# Side-chain recognition in a minibinder for RsfS

The target is ribosomal silencing factor RsfS from Actinomycetota.

Target sequence: MEAQEIVEIAAQAAAEKLATDISIIDVSSIFVITDYFMICSGQTGRQVQTIAENIEDKLRELKVRKIGLEGDKEKSWILLDFGAVIVHIFTQEQRNFYQLEKLWSDAPRRTWETG

Starting minibinder: MYEAFIREMERIGRRHGGRAQRFYERLAPIARDPSLSIREKGRRMRAAKDAARLSPDIMREARRAAILAQLSQQ

This is the structural model for those sequences.
């Protein structure tokens, strides 16, 4: 399954659990470790965890297994590593603190919008 | 952007030796070359990654280390 398809499925799964400000950043031309970042927000640590679980479940149904998982104890940040796609799920406070999108300002990005 | 990433790749390369160390040795000059645009750096570093043929476990370690290092810079 191509990286762009993986990231779009992840974004749709995040939207299903009411993630907000879902950004997809194509780093394939400027970063060596992965092709896409997806970054989104939840209102609470519980919602952050629910978003992460739905992303993992939807991709697992398509035989795409996570390779790694990182996060803090309060679930204010969860990272899902799918290899070619890295997903960051933050509470809004942690998203504002890290400003990860600013680090990749030279990469093409788009906001995910469900039609 | 690349310095924390390159530092972590150096650490991983020294720990594993062999192809992982040669990968780091190719990345550092590319990342630090001021004559290369960011896109040229990306293209060359990806070619070096493809040529290195590192194991999935080393690549996962590299991704984890690089991403965590980027977050710690904030």

All structures and effects reported here come from computational prediction of the interface, not from measurement.

## 1. R63Q

Swapping R63Q into the binder's fourth helix sharply reduced predicted binding relative to the starting design, which remained the baseline. Arginine had lain against target I33, D81 and G83, forming a salt bridge with D81. Shorter, neutral glutamine could not supply that charge pair, and the variant had no reliably modelled pose.

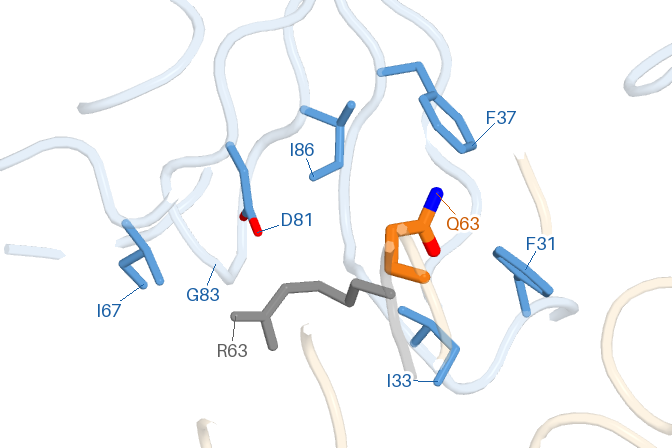
R63Q laid onto the earlier pose near target I33, D81 and G83, with the old side chain gray, the new one orange and target residues blue. Throughout, dashed lines are the polar contacts of just the one model drawn; only those that persist from model to model count as bonds in the text.

## 2. A52L

With A52L, in the third helix, predicted binding improved, and this variant became the baseline. Neither residue touched the target consistently, but binder F23 now reached target V32, and binder M59 reached target I33. The larger leucine may have acted indirectly, by adjusting the binder's internal packing.

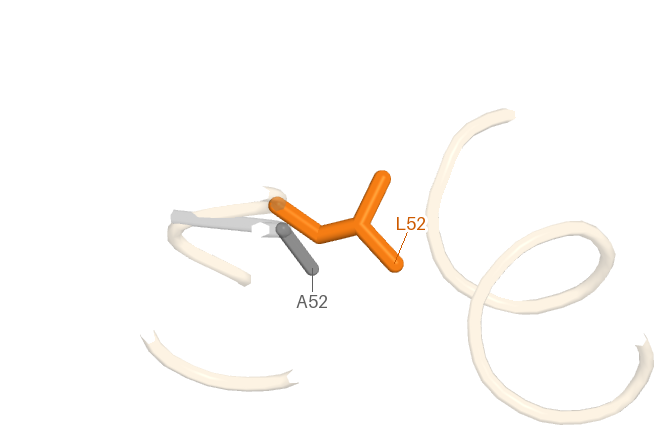
A52L, with no target residue close enough to be drawn.

## 3. M45I

The third-helix swap M45I ranked far lower and was dropped. Both side chains met target V32, but the recently gained contacts of binder F23 and M59 disappeared. Isoleucine branches close to the backbone, which may have disturbed the surrounding packing despite its similar hydrophobicity.

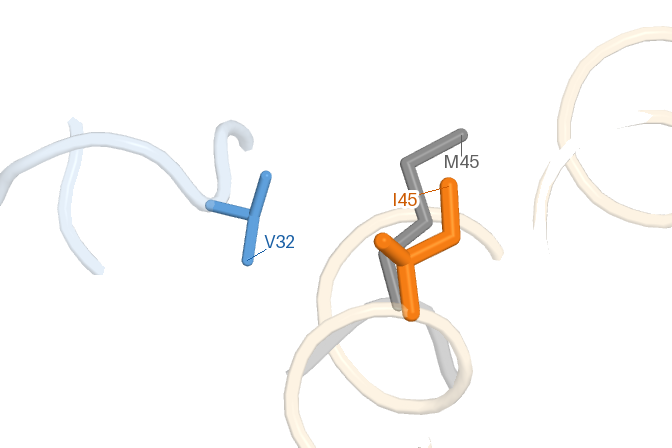
M45I beside target V32.

## 4. L71M and S72A

Together, L71M and S72A in the fourth helix improved predicted binding, and both entered the baseline. Methionine kept leucine's contacts with target W77, Y98 and L100 and added F90, plausibly because its flexible chain fitted further into this aromatic patch. Position 72 made no lasting target contact either way, but neither swap was isolated, so the credit could not be assigned.

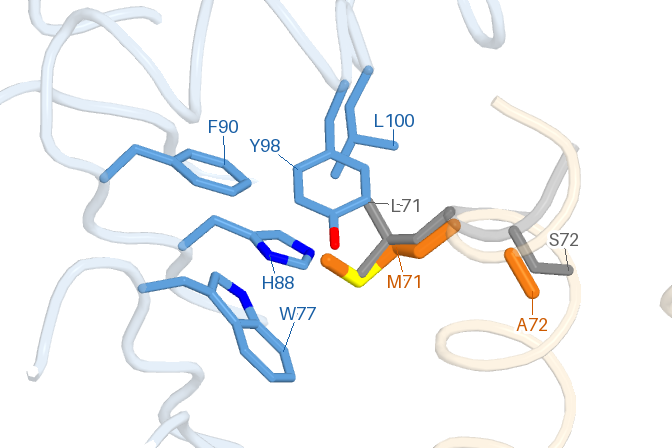
L71M and S72A, shown with target W77, F90, Y98 and L100.

## 5. I67T

Predicted binding was reduced by I67T in the binder's fourth helix, so isoleucine stayed. It had covered F37, L79 and I86 on the target's strands, whereas threonine retained only L79. A smaller, partly polar side chain probably left this hydrophobic surface poorly filled.

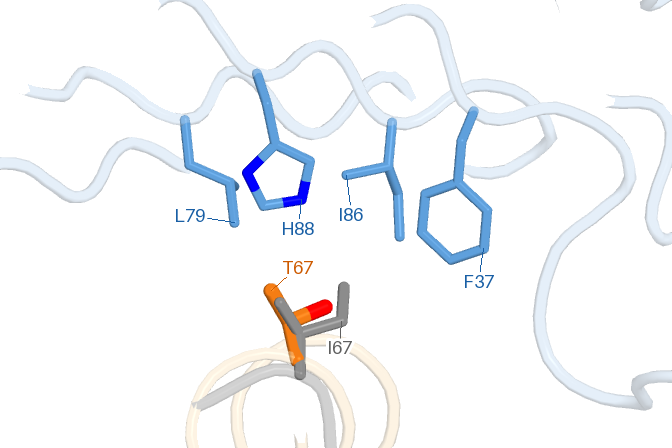
Binder swap I67T facing target F37, L79 and I86.

## 6. R43H and M45F

The third-helix pair R43H and M45F left the ranking essentially unchanged and was not adopted. Histidine, like arginine, only grazed target S29, while phenylalanine took over methionine's contact with target V32. In this pairing at least, position 45 accommodated an aromatic ring more readily than it had isoleucine.

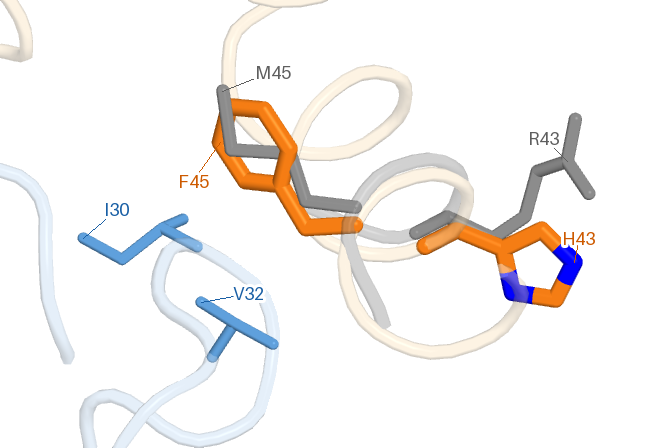
M45F and R43H near target I30 and V32.

## 7. I38Y and R63A

Combining I38Y in the third helix with R63A in the fourth greatly reduced predicted binding, and both were discarded. Isoleucine had rested against target I30 and D106, and arginine had paired with target D81, but no dependable pose emerged for the variant. Losing arginine could have sufficed, as R63Q suggested, leaving the effect of tyrosine unknown.

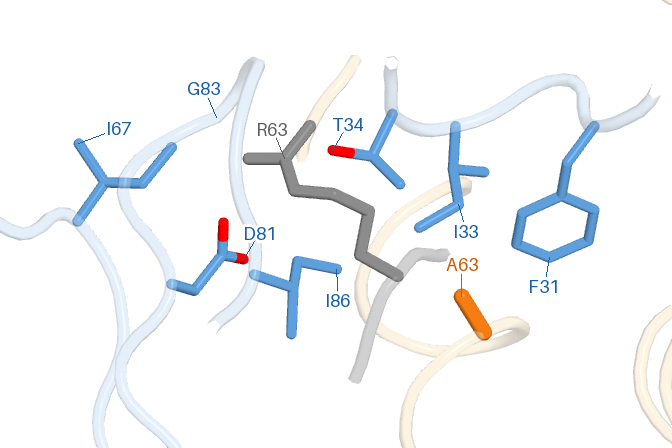
R63A with target I33, D81 and G83.

## 8. R60F

After R60F in the fourth helix, predicted binding was about the same, and the baseline stood. Arginine had touched target I67; phenylalanine also reached target G68, L69 and D81. Contacts shifted elsewhere, with binder F5 leaving target F31 and binder F23 leaving target V32, so gains and losses may have cancelled.

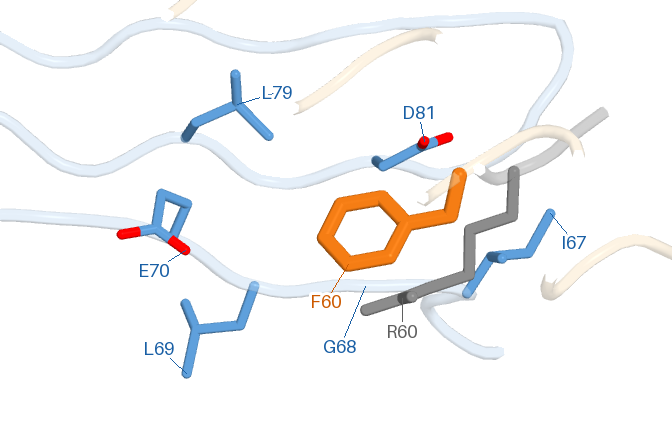
R60F alongside target I67, G68, L69 and D81.

## 9. R46E

The charge reversal R46E, in the third helix, ranked level with the baseline and was not kept. Arginine had hydrogen-bonded to the backbone of target S28, F31 and T34 and formed a salt bridge with D35, whereas glutamate merely brushed V32. A new hydrogen bond from binder K49 to the target V32 backbone perhaps offset the loss.

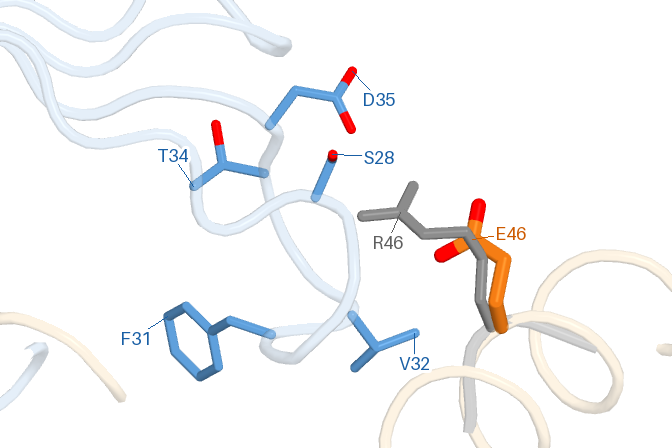
R46E beside target S28, F31, V32, T34 and D35.

## 10. R46Q and Q70V

A variant carrying R46Q and the fourth-helix swap Q70V ranked far lower and was set aside. Glutamine at 46 gave up arginine's polar network, and binder K49 again bonded to the target backbone. Valine at 70 preserved the contact with target L103. The tolerance of R46E cast suspicion on valine, which favors helices less than glutamine does, but the swaps were not separated.

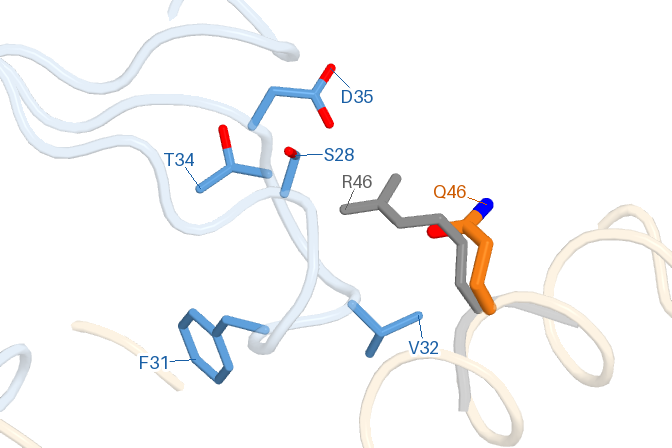
R46Q near target S28, F31, V32, T34 and D35.

## 11. R63L and Q70N

Predicted binding fell steeply with R63L and Q70N, and neither was retained. Leucine lost the salt bridge to target D81 and settled against target F31, I33 and F37 as the pose shifted. Asparagine still touched target L103. Hydrophobic contact seemed a poor substitute for the charge pair, although Q70N may have contributed.

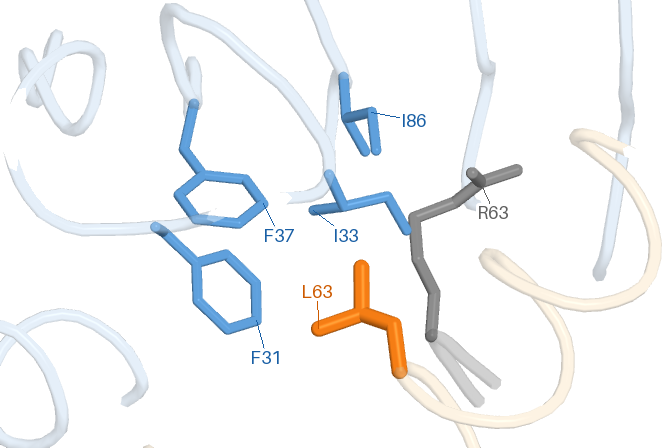
R63L with target F31, I33, F37 and I86, the old binder laid onto the new pose.

## 12. R46Q and R63K

Pairing R46Q with R63K also strongly reduced predicted binding, leaving the baseline in place. Lysine kept the salt bridge to target D81 and hydrogen-bonded to the target G83 backbone. Glutamine again lacked arginine's network, and binder F23, M45 and M59 lost their contacts with target V32 or I33. Positive charge at 63 was thus insufficient here, though either swap could have caused the decline.

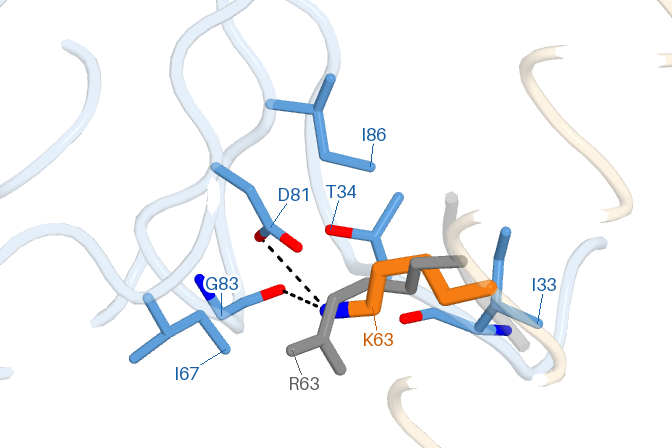
R63K among target I33, D81, G83 and I86.

## 13. R46V

On its own, R46V ranked lower, and arginine was retained. Valine leaned against target V32 but could not hydrogen-bond to the loop or pair with target D35. Unlike R46E, it brought no new bond from binder K49. That difference might have mattered, although the same bond had not rescued the R46Q variants.

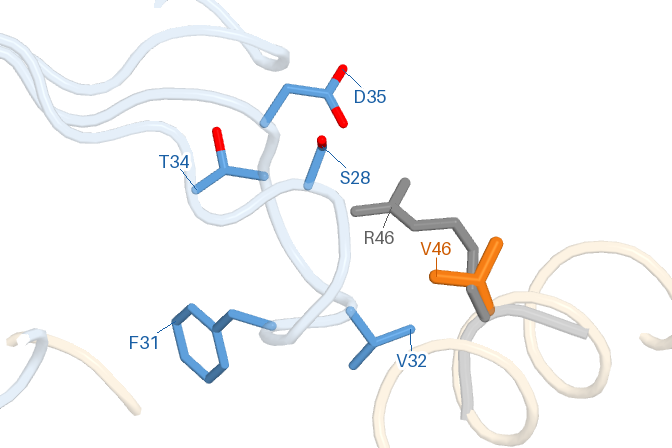
R46V facing target S28, F31, V32, T34 and D35.

## 14. A66T

In the fourth helix, A66T improved predicted binding and was carried into the baseline. Alanine had only skimmed target F31 and I33, whereas threonine made firm contact with I33. Binder R63 gained a hydrogen bond to the target I33 backbone, and binder Y2 reached target F31. The modest extra bulk probably seated this loop more snugly, although binder I67 lost target F37.

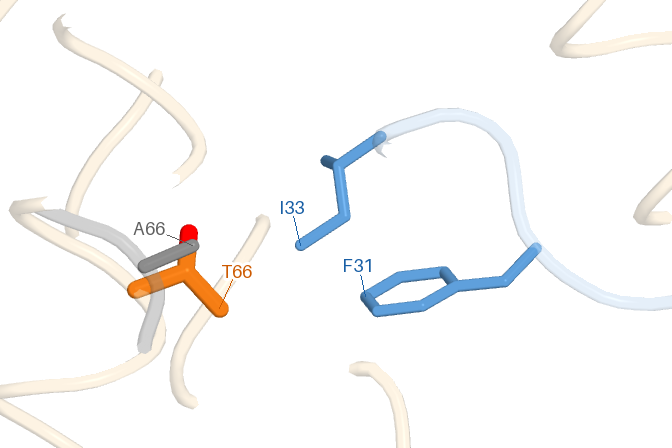
A66T next to target F31 and I33.

## 15. M1F and M71Q

The N-terminal swap M1F, made with M71Q, ranked far lower and was rejected. Phenylalanine kept target W104 and exchanged I30 for F31. Glutamine withdrew from target W77, F90 and L100, retaining only a faint touch on Y98. Placing a polar amide at this hydrophobic patch was the likelier cause, though it was not tested alone.

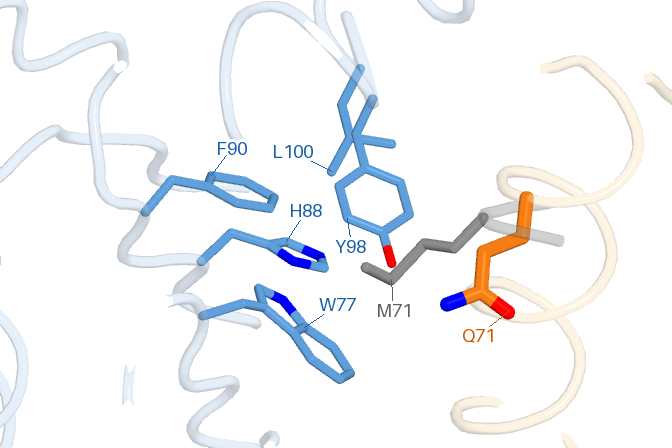
M71Q with target W77, F90, Y98 and L100.

## 16. M1I and M45W

With M1I and M45W, predicted binding was reduced, so the baseline held. Isoleucine kept target W104 but traded I30 for L103, while tryptophan maintained methionine's contact with target V32. These contacts did not clearly explain the decline or single out either swap.

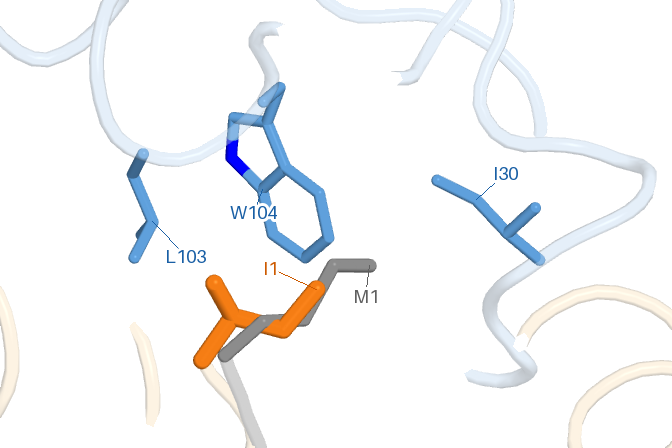
M1I near target I30, L103 and W104.

## The resulting design

The best design combined A52L, A66T, L71M and S72A. It ranked far higher than the start and had a confidently predicted interface.

Final sequence: MYEAFIREMERIGRRHGGRAQRFYERLAPIARDPSLSIREKGRRMRAAKDALRLSPDIMREARRATILAQMAQQ

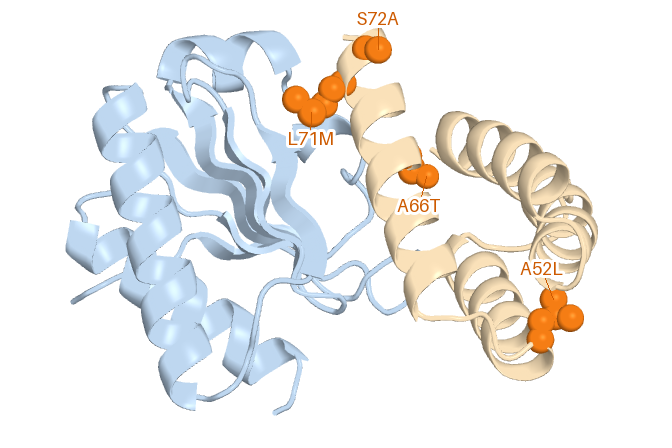
The final complex, with the target pale blue, the binder pale orange and side chains that differ from the start as orange spheres.

## What RsfS asks of a binder

The predictions favored arginine at binder position 63, pairing with target D81; every variant that replaced it ranked far lower. They also favored hydrophobic side chains along the same helix: isoleucine at 67 against target L79 and I86, and methionine at 71, introduced alongside A72, against target W77, F90, Y98 and L100. Variants with polar residues at either site ranked lower.

Around the target's I30–I33 loop, the preferred arrangement had binder M1, Y2, F5, F23 and M45 providing nonpolar cover, T66 meeting I33, and L52 apparently helping from outside the interface. Binder R46 bonded to the loop backbone, yet glutamate served about as well, and position 60 accepted phenylalanine without benefit.

On these predictions, a design should avoid replacing R63, making position 67 or 71 polar, or placing β-branched residues such as isoleucine at 45 or valine at 46.